Researcher: The target is a MarR-type helix-turn-helix protein from an unclassified Novosphingobium, possibly just one domain of it.

Target sequence: MLEYAPYLFRSIANRLGQADSSYLAQNFGVGLNEWSCIALLALEPNIPATRICDVSGFDKGVISRSINSLETKGLVRGALAPNRSRLRLINLTPDGWRLYHETRAYAREREERLLAGLSKAERVNLTRMLNVVHANMRKSEGS

Starting minibinder, 65 residues: MRVDDPGAQIVFRRAFRAADEIPGPESDAAMRAFRIFLEEAERTGDVEAAARRFFREIRRLRRRQ

Backbone model:
């Protein structure tokens, strides 16, 4: 049995990523990194690529390529910020919102399968504990 | 306002959340209403008018809960 939490995190993330990548490519024609940008923009619209990098943990090159690809597909759009800050703000188009909407059922079903066997209270505690671990990662990177 | 206006994003997010929060048997109708909202906003270029119609439908669905 694996008793080293970082290895468990890596193994779980790799397996989720593989399953999600196949489903998204086959049904929506987007990659996992692209969908991650879409999901983030649905939660926090009107943000620059640097904010997407900060939240997602992906480097600028990965995010830049994902945003460019999504723009070509008509799923996102960038525009200069109103006060001429040379800052491009990125948003979902209506097609991007349609895609996010259509992936919601899959995302909910995936979460239920992943957390099957955990009570409501255990799921709340799991999320709380994962946020603690996530915050520790952020402190380590920022220091 | 038009669909590509940054302010429209606030409306899109609020509309999505309102539909997504409707539980039970009306959930499918709520998500269909969201699709219709997007289509109308695109077609007419009037996000606010489409939103008024959408939120009227959402209120109707909530009363049937």
């Amino acid at each position: 049995m694996l008793e080293y939490a970082p290895y468990l995190f890596r193994s779980i993330a790799n397996r989720l990523g593989q399953a999600d990548s196949s489903y998204l490519a086959q049904n929506f024609g987007v990659g996992l990194n692209e969908w991650s940008c879409i999901a983030l923009l649905a939660l926090e619209p009107n943000i620059p690529a640097t904010r997407i990098c900060d939240v997602s943990g992906f480097d600028k090159g990965v995010i830049s390529r994902s945003i460019n690809s999504l723009e070509t597909k008509g799923l996102v759009r960038g525009a200069l910020a109103p006060n001429r800050s040379r800052l491009r703000l990125i948003n979902l188009t209506p097609d991007g919102w349609r895609l996010y909407h259509e992936t919601r059922a899959y995302a909910r079903e995936r979460e239920e399968r992943l957390l099957a066997g955990l009570s409501k209270a255990e799921r709340v505690n799991l999320t709380r504990m994962l946020n603690v671990v996530h915050a520790n990662m952020r402190k380590s990177e920022g220091s | 306002m038009r669909v590509d206006d940054p302010g429209a994003q606030i409306v899109f997010r609020r509309a999505f959340r309102a539909a997504d929060e409707i539980p039970g048997p009306e959930s499918d109708a709520a998500m269909r209403a969201f699709r219709i909202f997007l289509e109308e906003a695109e077609r007419t270029g009037d996000v606010e008018a489409a939103a008024r119609r959408f939120f009227r439908e959402i209120r109707r669905l909530r009363r049937r809960q």

Where is the site?

Modeller: It spans the target's helical residues A42, L43, P94, D95, W97, R98, Y100, H101, R104 and R108, strand residues R77, N91 and L92, and loop residues E44, P45 and N46. All structures and outcomes here are computed, not measured. Each trial swaps binder residues in the running best, initially the starting design, and is compared with it.

Researcher: The binder's loop residue V3 rests on the target's P94. After V3N, does binding go down?

Modeller: Yes, predicted binding goes down, and no reliable pose emerges. A polar amide may suit proline's nonpolar ring less well than valine does.

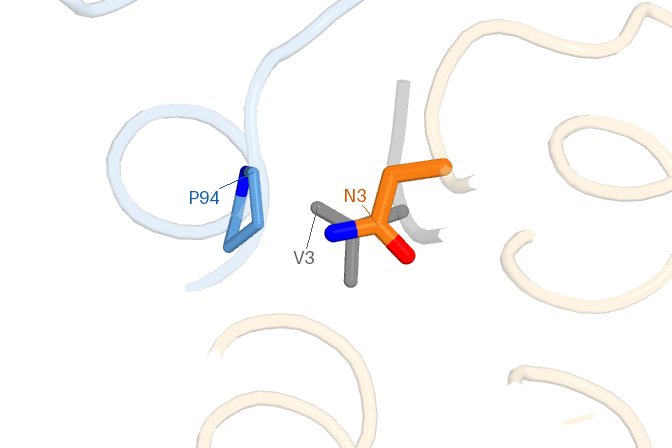
V3N beside target P94, with the old side chain gray, the new one orange and target residues blue. The close-ups each come from a single predicted structure, whose polar contacts are dashed; the discussion ignores those that don't recur across predictions.

Researcher: Q9, in binder helix 1, touches the target's P45 and N91 and hydrogen-bonds to W97 and the L92 backbone. M31, in helix 2, lies against target H101. What would you expect from Q9S with M31Y?

Modeller: Expect roughly unchanged binding. S9 touches and hydrogen-bonds to N91 alone, while Y31 still meets H101. The new bond may offset the lost ones, though the swaps can't be separated.

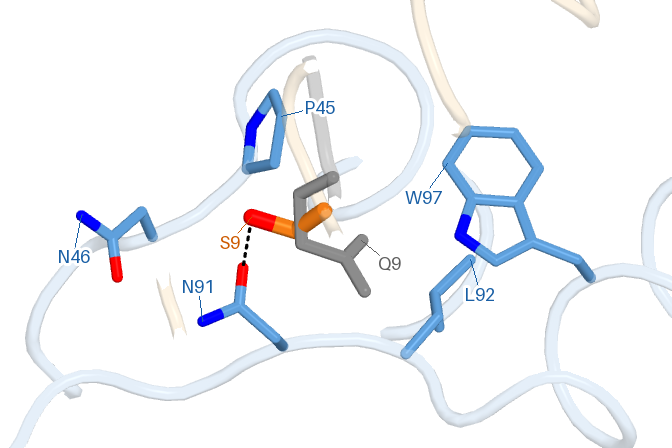
Q9S with target P45, N46, N91, L92 and W97.

Researcher: F12, in helix 1, leans on the target's W97. In which direction does F12A push binding?

Modeller: Downward, in the prediction, with the pose left uncertain. Alanine is probably too small to cover the tryptophan.

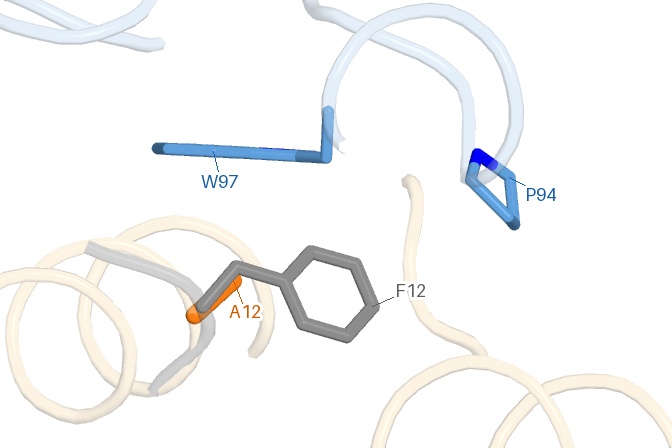
F12A with target P94 and W97.

Researcher: R13, in helix 1, hydrogen-bonds to the target's L43 backbone and touches P45 and W97. Does R13Q leave binding intact?

Modeller: Yes, predicted binding is essentially untouched. Q13 keeps the backbone bond and P45 but loses W97, while binder D20 and M31 settle against target R104. A long hydrogen-bond donor seems to suffice without the charge. With no gain, R13 stays.

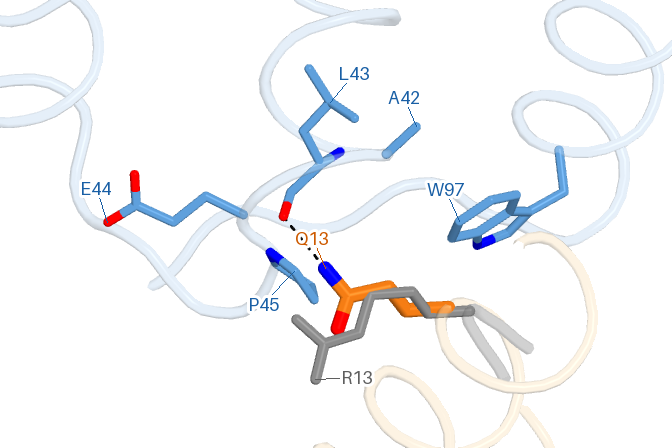
R13Q with target L43, P45 and W97.

Researcher: Say we put Q9M into the binder, replacing the amide that bonds to target L92 and W97. Gain, loss, or no real change?

Modeller: A predicted loss, without a dependable pose. Methionine has similar length but can't make those hydrogen bonds, which suggests this position needs polarity.

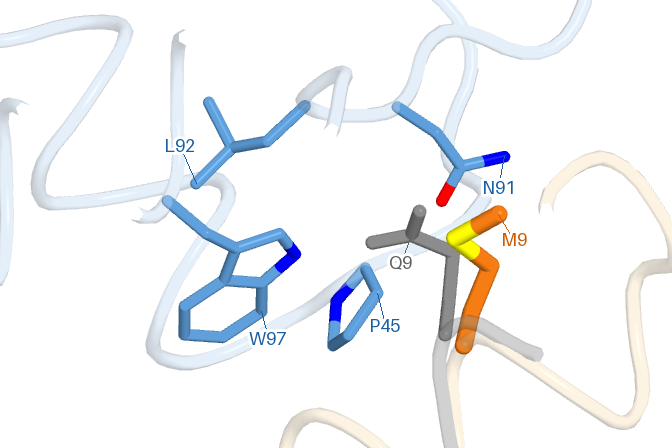
Q9M with target P45, N91, L92 and W97.

Researcher: The binder's loop residue D4 grazes target R77, and M31 meets H101. Does a variant with D4N and M31E hold on more tightly?

Modeller: Seemingly not; its modelled grip stays similar. N4 rests against R77 and E31 against H101. Both positions appear to tolerate a change of charge, at least together.

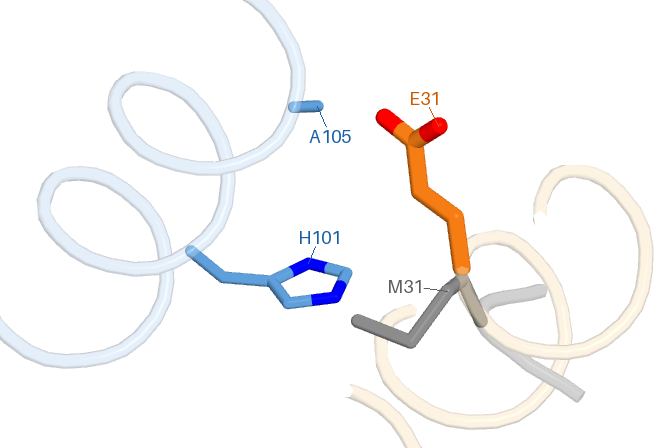
M31E with target H101 and A105.

Researcher: V3 touches the target's P94, and F12 its W97. After V3A with F12M, does binding fall?

Modeller: Yes, it is predicted to fall, though both new residues keep those partners. Binder D4 gains a salt bridge to target R77, but binder R2 also approaches that like charge. Binder P6 settles on N46, and E42 leaves the target's like-charged D95. Poorer nonpolar coverage could explain the drop, but neither swap is isolated.

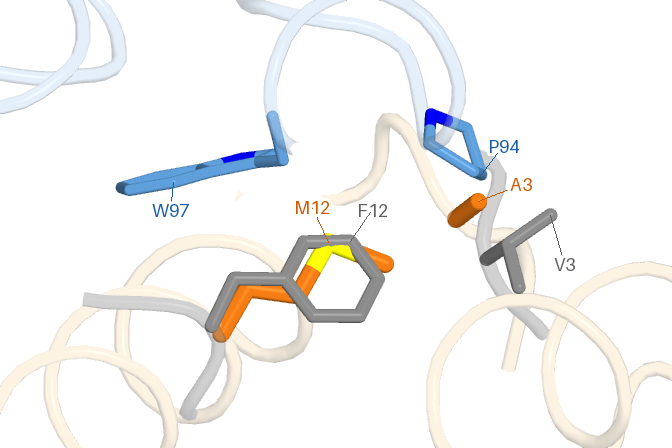
F12M and V3A with target P94 and W97.

Researcher: What would you expect from F12I alone, again replacing the ring against target W97?

Modeller: Expect weaker binding, likely. I12 still touches W97, and binder E42 again moves away from D95, so the contacts don't explain it. Perhaps isoleucine's branching near the backbone fits less well.

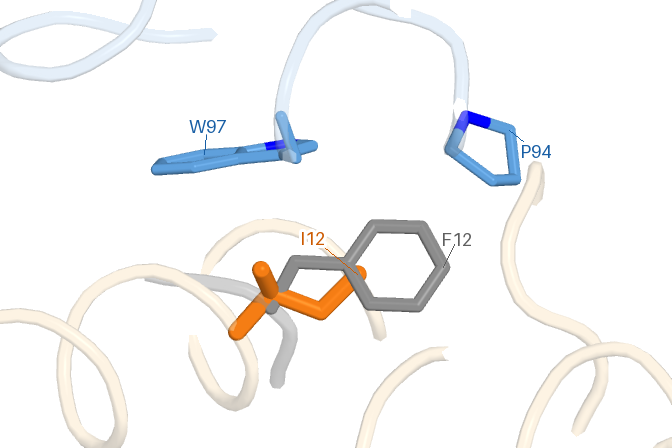
F12I with target P94 and W97.

Researcher: F16, in helix 1, nestles among the target's W97, Y100, H101 and R104. Which way does F16L push binding?

Modeller: Nowhere much; predicted binding stays put. L16 keeps those partners except H101, and binder R13 loses W97. Nonpolar bulk seems adequate without a ring. The running best keeps F16.

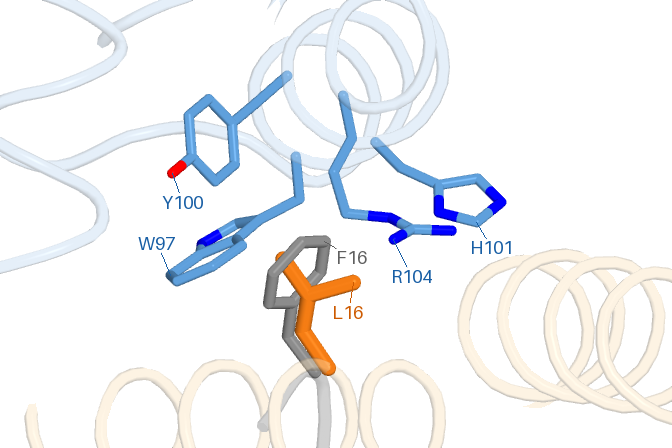
F16L with target W97, Y100, H101 and R104.

Researcher: R13 bonds to the target's L43 backbone. E42, in helix 2, touches P94 and salt-bridges R98, but sits near D95. Does R13V with E42L leave binding intact?

Modeller: No, the pair impairs predicted binding and leaves the pose unsettled. Valine can't donate that hydrogen bond and leucine can't form the salt bridge, so either could be responsible.

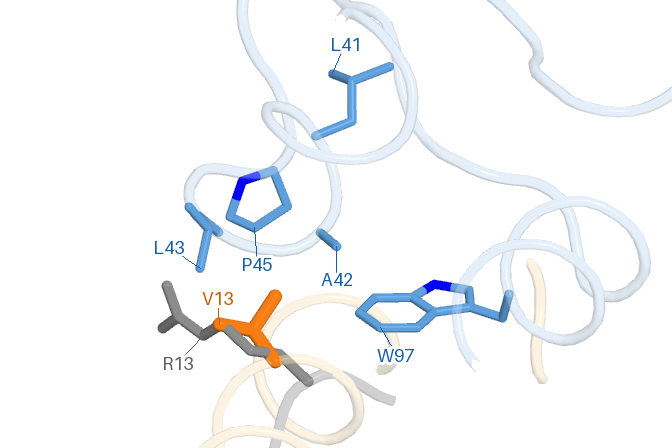
R13V with target L43, P45 and W97.

Researcher: In helix 1, P6 brushes the target's N46, and D20 forms salt bridges with R104 and R108. Say we make P6H and D20Q. Gain, loss, or no real change?

Modeller: A large predicted loss, with no trustworthy pose. Removing the negative charge facing those arginines is a plausible cause, though this trial can't exclude P6H.

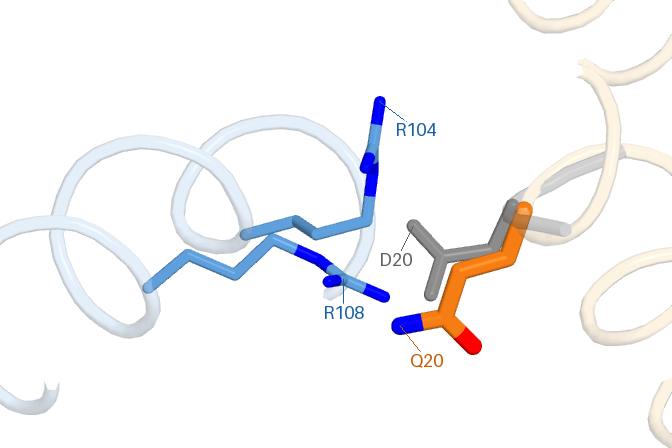
D20Q with target R104 and R108.

Researcher: Now pair P6H, beside target N46, with F12L, against W97. Does this variant hold on more tightly?

Modeller: Seemingly not; its computed grip stays similar. H6 touches and hydrogen-bonds to N46, and L12 keeps W97. Binder R13 loses W97, while D20 and M31 gain contact with R104. Leucine may be an adequate substitute, or H6 may compensate for it. That P6H is tolerated here points toward D20Q in the previous trial. The starting design remains the running best.

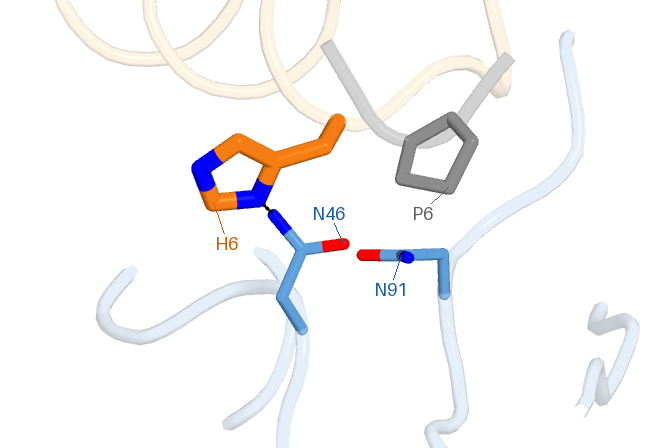
P6H with target N46 and N91.

Researcher: Q9 bonds to target L92 and W97, and R35, in helix 2, only skims H101. After Q9N with R35E, does binding go down?

Modeller: No, predicted binding rises sharply instead, and this becomes the running best. N9 keeps all of glutamine's contacts and E35 still skims H101, so the contacts don't explain the gain. The shorter amide may hold its bonds with less flexibility, or glutamate may suit the arginine-rich target surface. Neither swap can claim the credit alone.

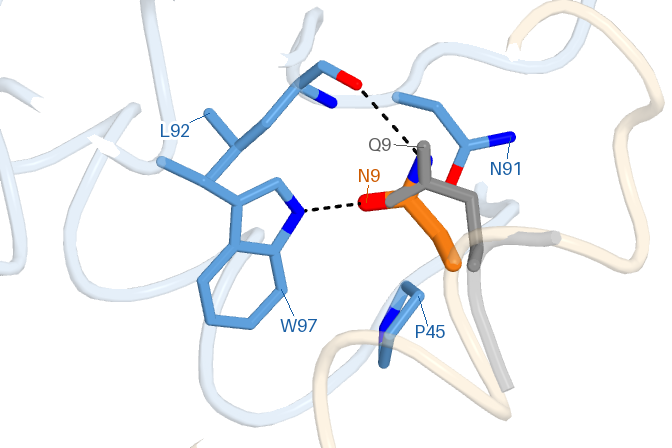
Q9N with target P45, N91, L92 and W97.

Researcher: R13 donates its bond to the target's L43 backbone, and L38, in helix 2, lies against W97 and R98. What would you expect from adding R13E and L38V?

Modeller: Expect much weaker binding, with no convincing pose. Glutamate can't donate to a backbone carbonyl as arginine and glutamine can, and valine may fall short of W97. Either or both could matter.

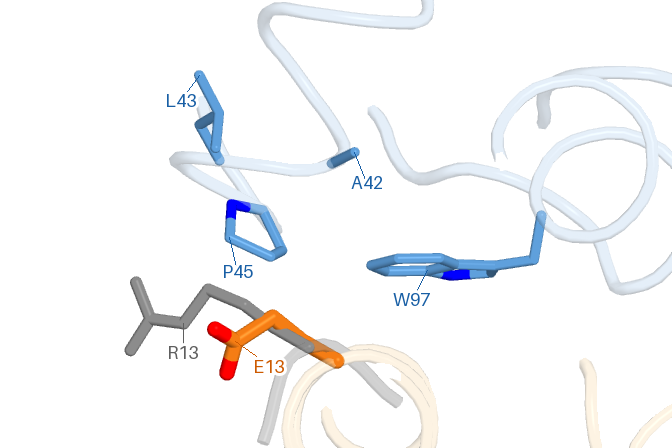
R13E with target L43, P45 and W97.

Researcher: In which direction does L38F alone push binding, replacing that leucine against target W97 and R98?

Modeller: Steeply downward, by prediction, and the pose is again uncertain. The larger, rigid ring probably crowds a space that leucine fits. L38 stays.

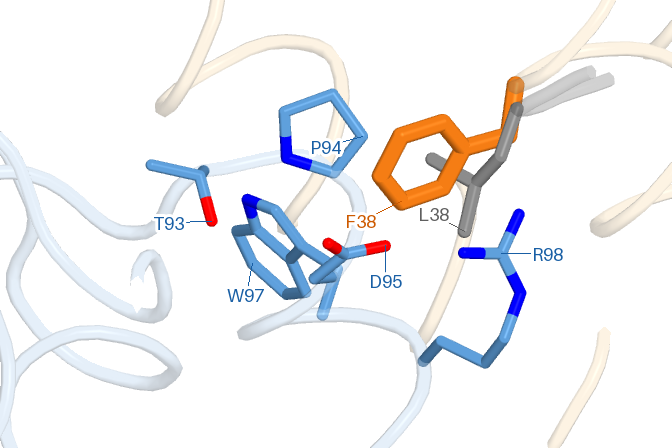
L38F with target P94, D95, W97 and R98.

Researcher: M31 still lies against the target's H101. Does M31S leave binding intact?

Modeller: Yes, and it improves predicted binding, so the swap is kept. S31 hydrogen-bonds to H101. A short hydroxyl may be well placed to reach the histidine, whereas the longer tyrosine and glutamate, in their paired trials, only rested against it.

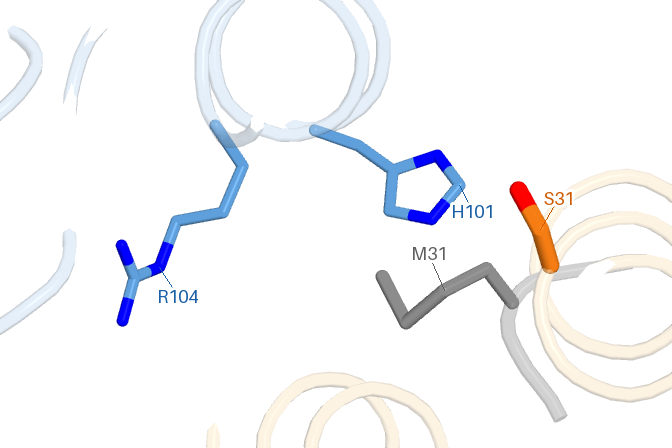
M31S with target H101 and R104.

Researcher: Which design is best overall?

Modeller: The one carrying Q9N, M31S and R35E. It is predicted to bind far better than the start, with a confidently modelled interface.

Final sequence: MRVDDPGANIVFRRAFRAADEIPGPESDAASRAFEIFLEEAERTGDVEAAARRFFREIRRLRRRQ

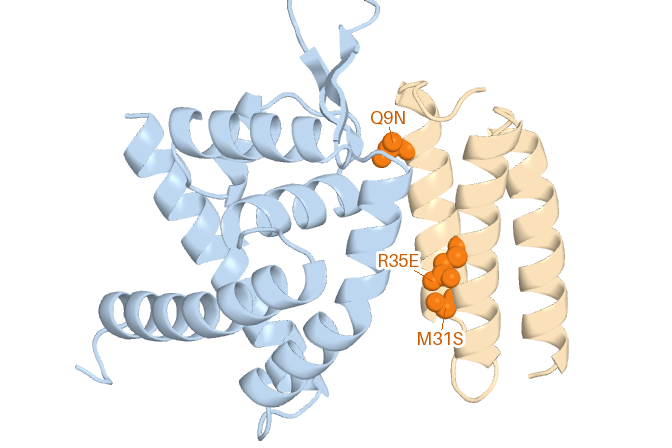
The final complex, with the target pale blue, the binder pale orange and side chains that differ from the start as orange spheres.

Researcher: What does this target want from a binder?

Modeller: The predictions favor nonpolar cover around the target's W97, supplied by binder F12, F16, F34 and L38, with V3 on P94. Leucine is tolerated at 16, and at 12 alongside P6H, while F34 is untested.

Around that core they favor polar partners: asparagine at 9 for W97 and the L92 backbone, arginine or glutamine at 13 for the L43 backbone, and serine at 31 for H101. Acidic D20 faces R104 and R108, E42 faces R98, and E35 touches H101 in the final model. The evidence for N9 and these acids comes only from paired swaps.

The predictions argue against asparagine at 3, methionine at 9, alanine or isoleucine at 12, and phenylalanine at 38. Less certainly, they also disfavor losing the donor at 13, shrinking L38, or neutralizing D20 or E42.